User: The target is the bacterial type IV secretion protein Rhs.

Target sequence: MKGGGNLSKPTISDPKLQNIVNDLYKGVANPNRIGTGTTADAIRNELLTGQSTSGRFHITKGQEYSRALEKWLNKIPNASYQDRLAAQSLLDDLKNALGVK

Starting minibinder sequence: DLDRAFARFSKRARRVIAKSKSPDEKIEAGVRLLRKSKLPELFAPSLYSIVTRPGNGLSSSDKRRLKRRIRRVLIEKGASEDQIENFEELTAQ

Backbone model:
Amino acid sequence: MKGGGNLSKPTISDPKLQNIVNDLYKGVANPNRIGTGTTADAIRNELLTGQSTSGRFHITKGQEYSRALEKWLNKIPNASYQDRLAAQSLLDDLKNALGVK
Amino acid sequence: DLDRAFARFSKRARRVIAKSKSPDEKIEAGVRLLRKSKLPELFAPSLYSIVTRPGNGLSSSDKRRLKRRIRRVLIEKGASEDQIENFEELTAQ
């Protein structure tokens, strides 16, 4: 799954990666949230419009979770191919949303 | 804290642009705000969006001029080619 917008929530095996993914997709599962529901898409909307999502900005969270994904990718060389692909895809999506290439 | 810096810039931009009386004044005020900022690469897309909101009366020509002016500020402030491209992508809608 790819695109310049919302990535579908991946299925994850590793418990630590699952926690990271759950946090990045909290808005998708919460019917009271406005917008796309993912952290990366909240950041895109915030940077474009200047308006917060659900009362706060998510730029700092995006930076912190990008670092968390980088650390996970570096520490887990034997993780499943599917988990590594998911982590890299989410990292790339967060970097794109933040304007970092 | 990037969230706080962004919120502060956005609030100031909305206030300054609302006080500006014409499209030309809004463009000049917006460019000035961005040039004075410490994080123009982060702030440029929202500045563009705030200035170009439908109620502000900018023509298509005004919007193109604003985008060119913002691009110049980013170059002056040392933005990379990738950062400038990101601005263009976010504002292309």
């Amino acid at each position: 799954m790819k695109g310049g917008g919302n990535l579908s929530k991946p299925t994850i095996s590793d418990p630590k990666l699952q926690n990271i993914v759950n946090d990045l997709y909290k808005g998708v599962a919460n019917p009271n949230r406005i917008g796309t529901g993912t952290t990366a898409d909240a950041i895109r909307n915030e940077l474009l419009t200047g308006q917060s999502t659900s009362g706060r900005f998510h730029i700092t969270k995006g930076q912190e979770y990008s670092r968390a994904l980088e650390k996970w990718l570096n520490k887990i060389p034997n993780a499943s191919y599917q988990d590594r692909l998911a982590a890299q895809s989410l990292l790339d999506d967060l970097k794109n949303a933040l304007g970092v290439k | 804290d990037l969230d706080r810096a962004f919120a502060r810039f956005s609030k100031r931009a909305r206030r300054v642009i609302a006080k500006s009386k014409s499209p030309d004044e809004k463009i000049e005020a917006g460019v000035r705000l961005l040039r004075k900022s410490k994080l123009p690469e982060l702030f440029a897309p929202s500045l563009y969006s705030i200035v170009t909101r439908p109620g502000n009366g900018l023509s298509s020509s005004d919007k193109r001029r604003l985008k060119r002016r913002i691009r110049r500020v980013l170059i002056e402030k040392g933005a990379s080619e990738d950062q400038i491209e990101n601005f263009e992508e976010l504002t292309a809608q």

All structures and binding effects here are computational predictions, not experimental measurements.

How does the binder variant with L42N and D82N compare with the starting design, our initial reference?

Model: Leu42 is in helix 3 and Asp82 in helix 5, with unknown contacts because the starting design has no reliable placement on the target. The variant probably underperforms the reference. It can't be placed reliably either, so contacts don't explain the drop.

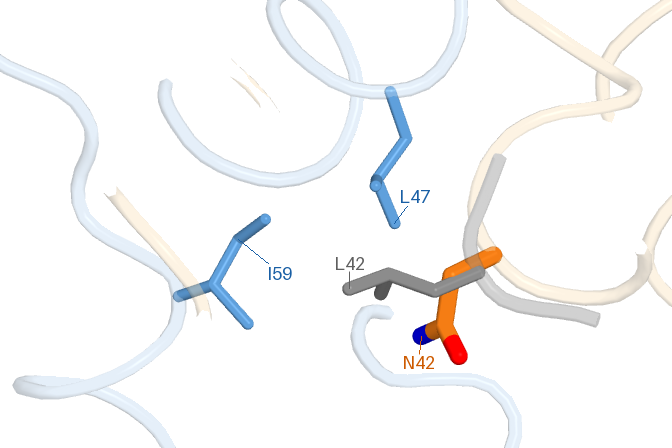
L42N near target Leu47 and Ile59, with the old side chain gray, the new one orange and target residues blue. Each close-up shows one of several predicted models, with close polar atoms joined by dashes; the text follows the consensus of the predictions, so the two can differ.

User: Is predicted binding impaired by S49I and R53Q?

Model: Ser49 lies in helix 3 and Arg53 in a loop, neither with known partners. Yes, binding is predicted to be impaired. The pair removes a hydroxyl and a positive charge, but the pose stays too uncertain to say which matters.

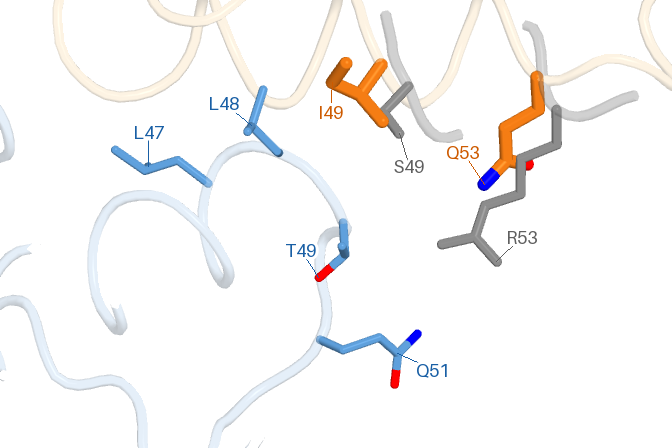
S49I and R53Q with target Leu47, Leu48, Thr49 and Gln51.

User: Is the variant with P45R and T91I predicted to bind more tightly than the reference?

Model: These replace Pro45 in helix 3 and Thr91 in helix 5. No, predicted binding is essentially unchanged. No dependable pose emerges, and neither mutation is kept.

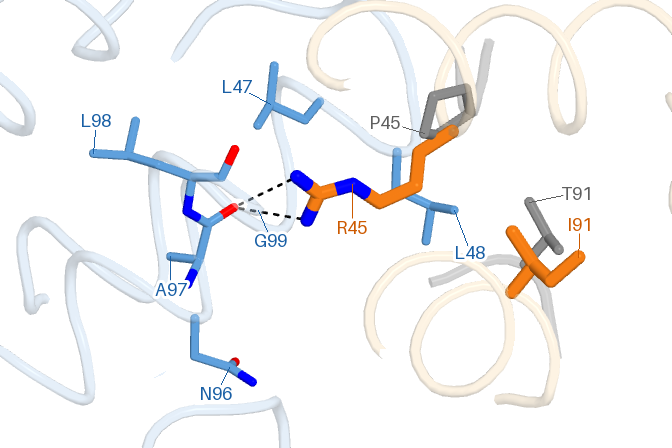
P45R and T91I with target Leu47, Leu48 and Asn96 through Gly99.

User: With R14T and E85D, is modelled binding tightened or loosened?

Model: Arg14 in helix 1 loses its charge, while Glu85 in helix 5 becomes a shorter acid. Seemingly neither, according to the prediction. The placement remains unresolved, and the reference stands.

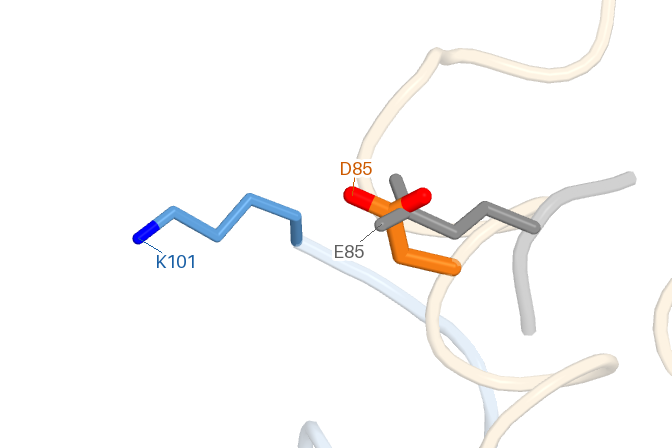
E85D with target Lys101.

User: Evaluate D3V together with E85D.

Model: The same shortening in helix 5 accompanies a change to Asp3 in helix 1. This variant probably underperforms the reference. There are no trustworthy contacts, but E85D is tolerated alongside R14T, so suspicion falls on losing Asp3.

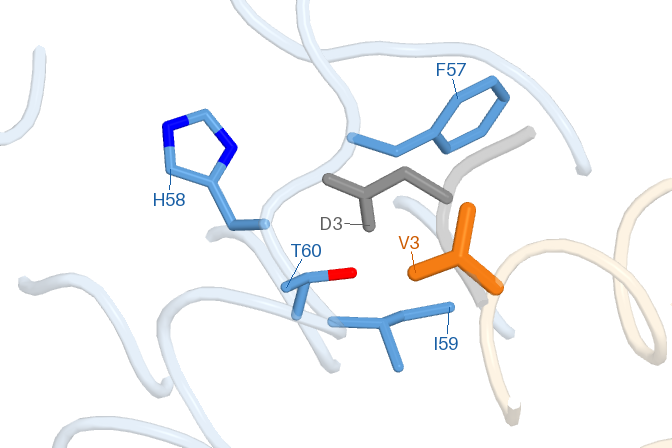
D3V with target Phe57, His58, Ile59 and Thr60.

User: Are D3Y and R14T expected to impair binding?

Model: Both replace charged residues in helix 1. Yes, the prediction is for impaired binding. The pose is unsettled, though Asp3 is again the suspect, since R14T is tolerated alongside E85D.

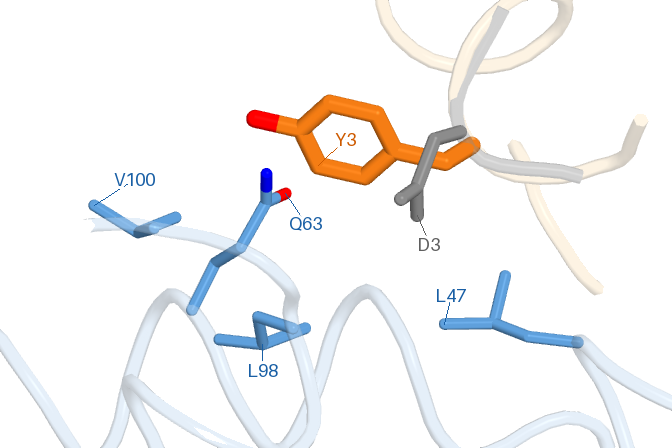
D3Y with target Leu47, Gln63, Leu98 and Val100, the old binder superimposed on the new pose.

User: Are F6Q and E85D predicted to make the binder hold more tightly?

Model: Aromatic Phe6 in helix 1 becomes a polar amide, and Glu85 is shortened. No; predicted binding is weaker. Position 6 may need a hydrophobic side chain, but no firm pose backs that inference.

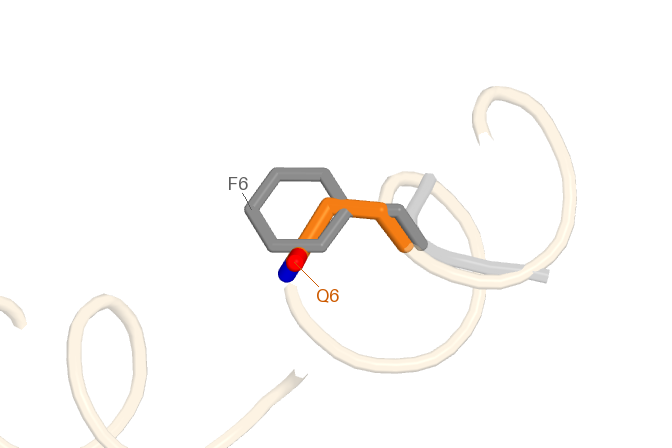
F6Q, with the old binder overlaid on the new pose and no target residue near enough to draw.

User: Does D3T alone tighten or loosen computed binding?

Model: This swaps the helix 1 aspartate for a neutral, branched alcohol. Binding is loosened, by the look of the prediction. Contacts remain unclear, but this time position 3 is isolated. Aspartate often stabilizes the beginning of a helix and accepts hydrogen bonds well, which could explain why the threonine, valine and tyrosine variants all fall behind.

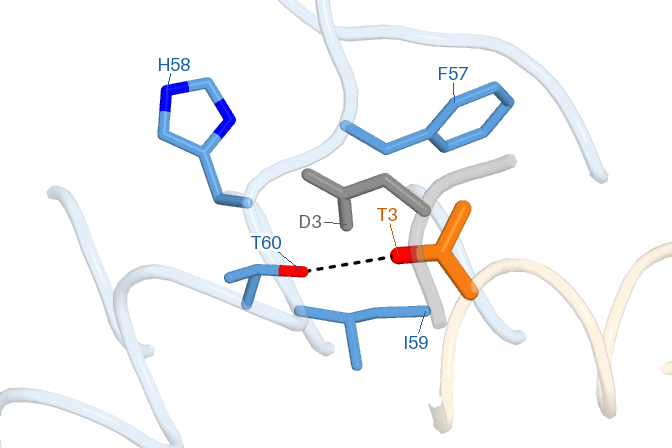
D3T with target Phe57, His58, Ile59 and Thr60.

User: How does Q93I compare with the reference?

Model: Gln93 is the binder's last residue, beyond helix 5. The variant probably matches the reference and isn't kept. Ile93 makes no consistent contact with the target, so its hydrophobic surface likely has little to contribute.

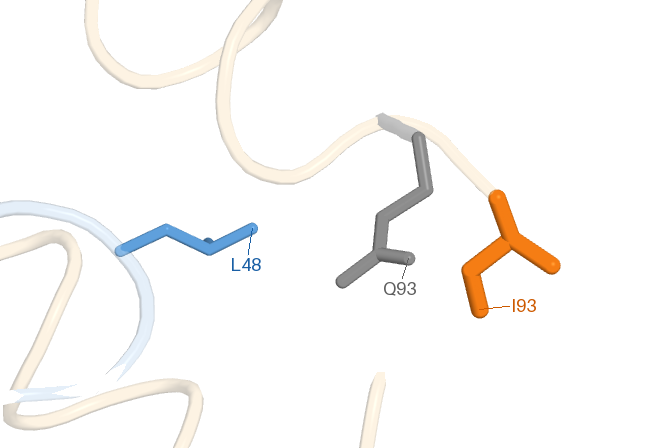
Q93I with target Leu48.

User: Is predicted binding impaired by F6V and P45W?

Model: Phe6 in helix 1 shrinks, while Pro45 in helix 3 becomes a bulky aromatic. Yes, computed binding is impaired. Valine's low helix propensity or tryptophan's size could be responsible, but there is no reliable pose to judge from.

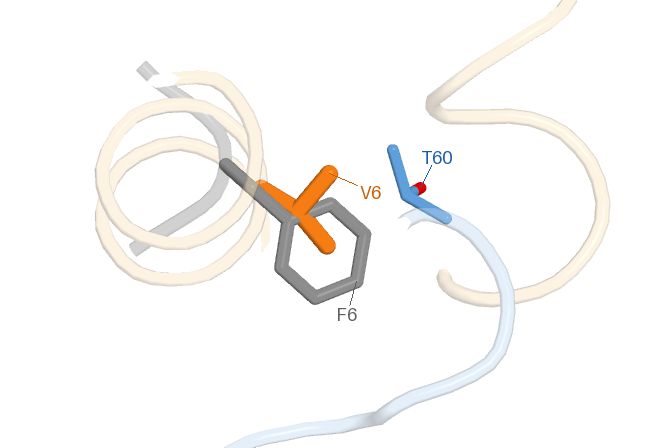
F6V with target Thr60, the old binder superimposed on the new pose.

User: Is the variant with I50E and L90P predicted to bind more tightly?

Model: Ile50 in helix 3 and Leu90 in helix 5 are both hydrophobic. No; binding is expected to be weaker. The placement is again doubtful. Proline may disrupt helix 5, and a charge at position 50 may disturb packing.

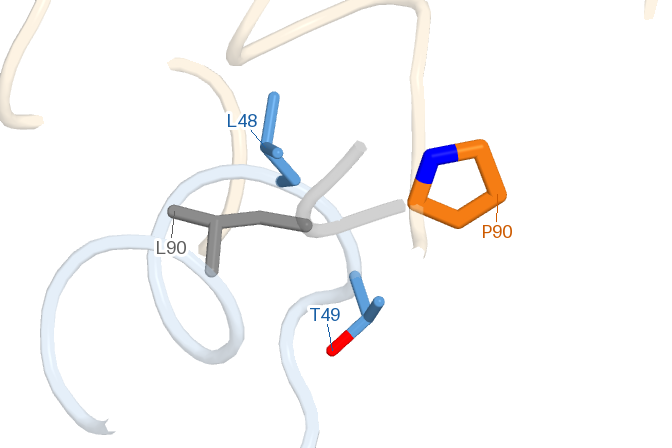
L90P with target Leu48 and Thr49, the old binder overlaid on the new pose.

User: With D1H and F6P, is computed binding tightened or loosened?

Model: Asp1 opens the chain, just ahead of the helix carrying Phe6. Modelled binding looks loosened. Contacts offer no explanation, though proline lacks the backbone NH needed for helical hydrogen bonding and may distort helix 1.

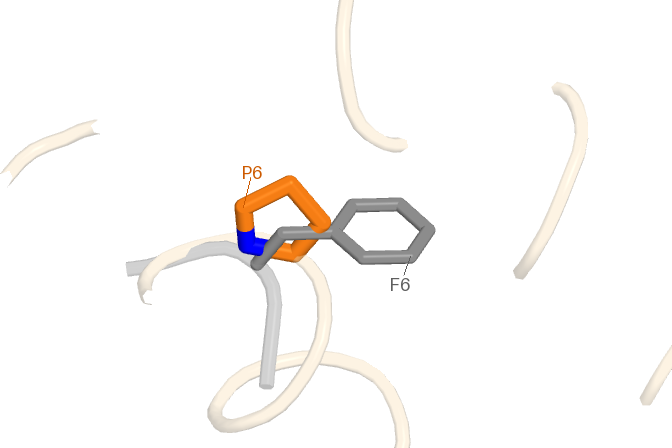
F6P, with the old binder superimposed on the new pose and no target residue within drawing range.

User: Evaluate S46Y with E89R.

Model: Ser46 sits in helix 3 and Glu89 in helix 5 of the starting design, their partners unknown. The variant probably outperforms the reference, and it takes over that role with both mutations.

A defined pose now appears. Binder Tyr46 forms a backbone-to-backbone hydrogen bond with target Leu47 and rests against Thr49 and Gly50. Binder Arg89 hydrogen-bonds to target Asn96, despite lying near the target's positive Arg44. Either mutation could be what settles the binder.

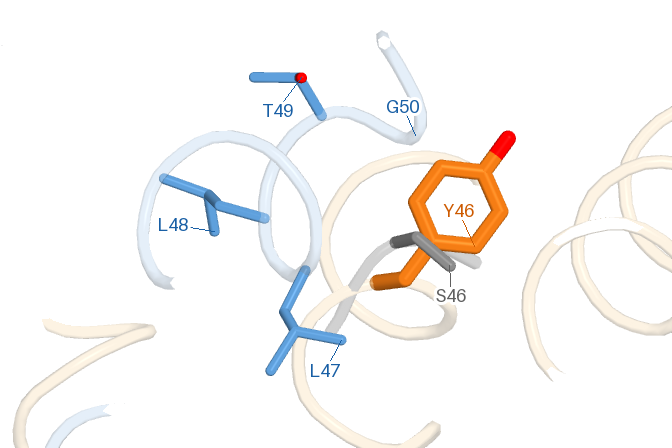
S46Y with target Leu47, Leu48, Thr49 and Gly50.

User: Is modelled binding impaired by D1Q and R89D?

Model: In the reference, Asp1 hydrogen-bonds to target Thr60, and Arg89 to target Asn96, close to Arg44. Yes, predicted binding is severely impaired, so neither mutation is kept.

The defined pose is lost. An acid near target Arg44 might look attractive, but aspartate is much shorter than arginine and its charged side chain can't donate a hydrogen bond. Losing the link to Asn96 is a plausible cause, although D1Q may contribute.

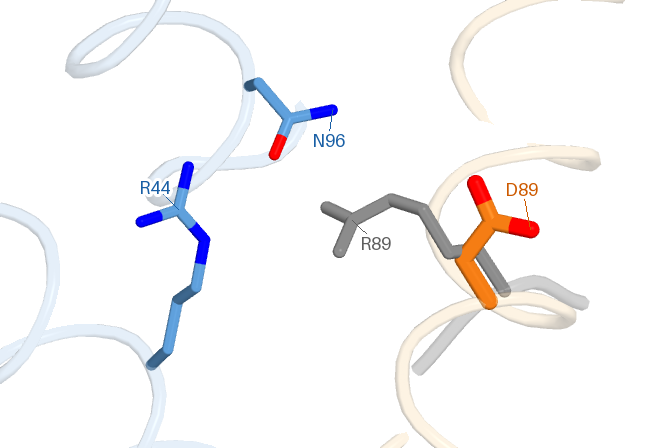
R89D with target Arg44 and Asn96.

User: Is the variant with F6L and Y46A expected to bind more tightly than the reference?

Model: Phe6 in helix 1 lies against target Glu46, Leu47, Gly50, Phe57 and Ile59. Tyr46 in helix 3 touches target Thr49 and Gly50 and has its backbone bond to Leu47. Yes, the variant is predicted to bind more tightly, and both mutations carry forward.

Leu6 keeps the phenylalanine's partners except Gly50. Ala46 gives up the tyrosine's packing but retains the backbone bond, which needs no large side chain. Elsewhere, binder Asp3 now meets target Ile59, and binder Ser10 meets Gly50. Binder Asp1 and Leu2 lose their hydrogen bonds to target Thr60, and Leu2 leaves target Gln63. Smaller side chains may let the helices seat better, though neither mutation can be credited alone.

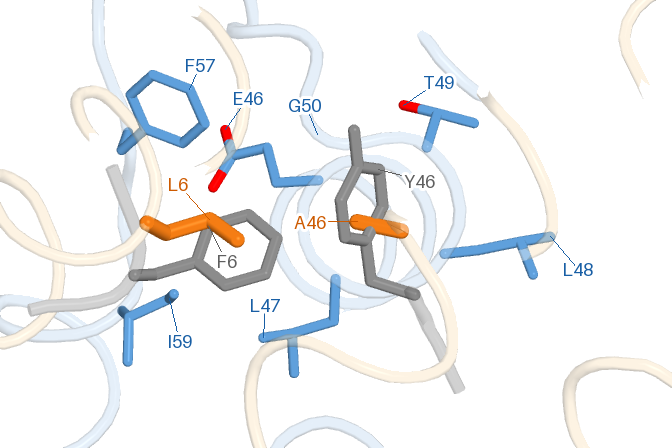
F6L and Y46A with target Glu46 through Gly50, Phe57 and Ile59.

User: With N86H, is computed binding tightened or loosened?

Model: Asn86 in helix 5 only grazes target Gly99. Binding is tightened, by the look of the prediction, and this variant becomes the reference.

His86 hydrogen-bonds to the backbone of target Ala97 and Gly99 and nestles against Leu98 and Gly99. Binder Leu90 also gains contact with target Arg44 and Leu47. The imidazole ring offers both polar atoms and a flat packing face, which probably suits the accessible backbone where this target helix ends.

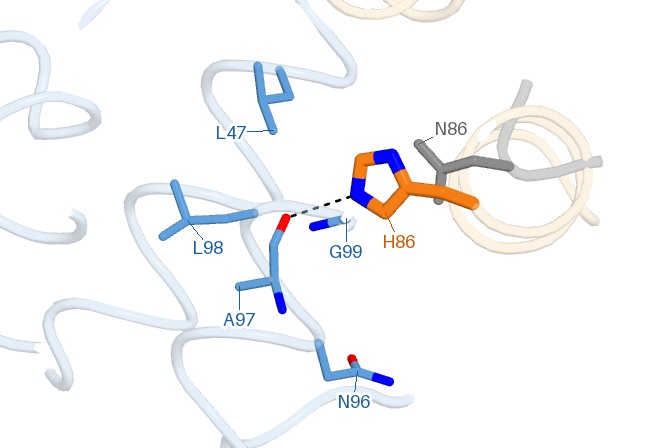
N86H with target Leu47 and Asn96 through Gly99.

User: Evaluate A46Y with D82N against the reference.

Model: Ala46 in helix 3 holds the backbone bond to target Leu47, while Asp82 in helix 5 lies against target Lys101 and forms a salt bridge with it. The variant probably underperforms the reference by a wide margin and isn't kept.

The binder shifts. Tyr46 presses on target Glu46, Leu47 and Phe57 without the backbone bond, and Asn82 has no lasting target contact. Binder Ser10 gains a hydrogen bond to the target's Gly50 backbone and contact with Phe57, and binder Arg14 reaches target Gln51. However, binder Leu2 and Asp3 leave target Ile59, and binder Leu6 leaves Leu47. Tyrosine is compatible with the backbone bond in an earlier reference, so any crowding would depend on its surroundings, and the lost salt bridge may matter as much.

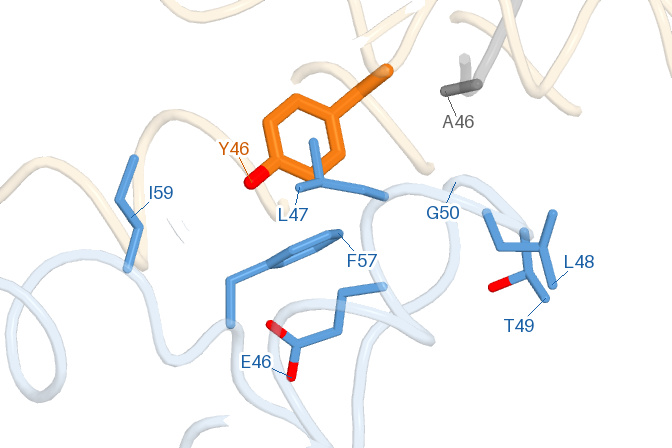
A46Y with target Glu46 through Gly50, Phe57 and Ile59.

User: Which design is best overall?

Model: The one carrying F6L, S46A, N86H and E89R relative to the start. It is predicted to bind far better than the starting design, with a confidently modelled interface.

Its sequence: DLDRALARFSKRARRVIAKSKSPDEKIEAGVRLLRKSKLPELFAPALYSIVTRPGNGLSSSDKRRLKRRIRRVLIEKGASEDQIEHFERLTAQ

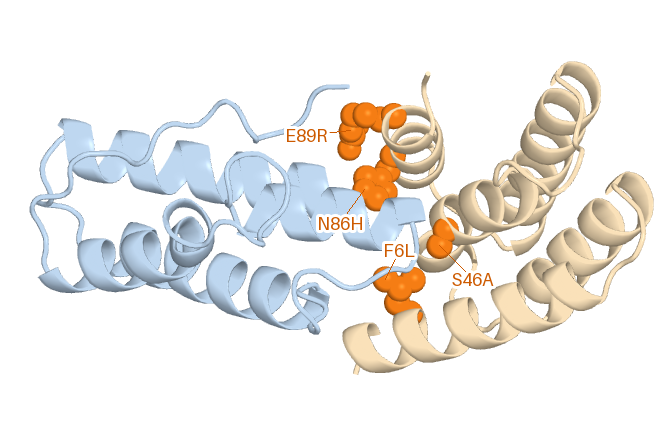
The whole final complex, with the target pale blue, the binder pale orange and side chains that differ from the start as orange spheres.

User: What does this target want from a binder?

Model: The predictions favor a grip shared among three helices. On helix 1, they favor a hydrophobic, helix-friendly residue such as Leu6 against target Leu47, Phe57 and Ile59, flanked by binder Leu2, Ala7 and Ser10. They also favor keeping Asp3, which in the final model hydrogen-bonds to target Thr60 and to the backbone of Ile59 and Thr60.

On helix 3, alanine is enough at position 46, whose backbone bonds to target Leu47. Around it, binder Leu42 and Pro45 cover target Leu47 and Leu48 respectively, and binder Ser49 bonds to the Leu48 backbone.

On helix 5, they favor polar side chains that reach the target's backbone: His86 for Ala97 and Gly99, and Arg89 for Asn96. Acidic Asp82 pairs with target Lys101, and hydrophobic Leu90 rests on target Arg44 and Leu47.

The predictions disfavor threonine at position 3. They also disfavor variants with valine or tyrosine there, glutamine, valine or proline at 6, asparagine at 82, aspartate at 89, proline at 90, or tyrosine restored at 46 in the final design. Each of those comes with a second mutation, so its individual cost remains an inference.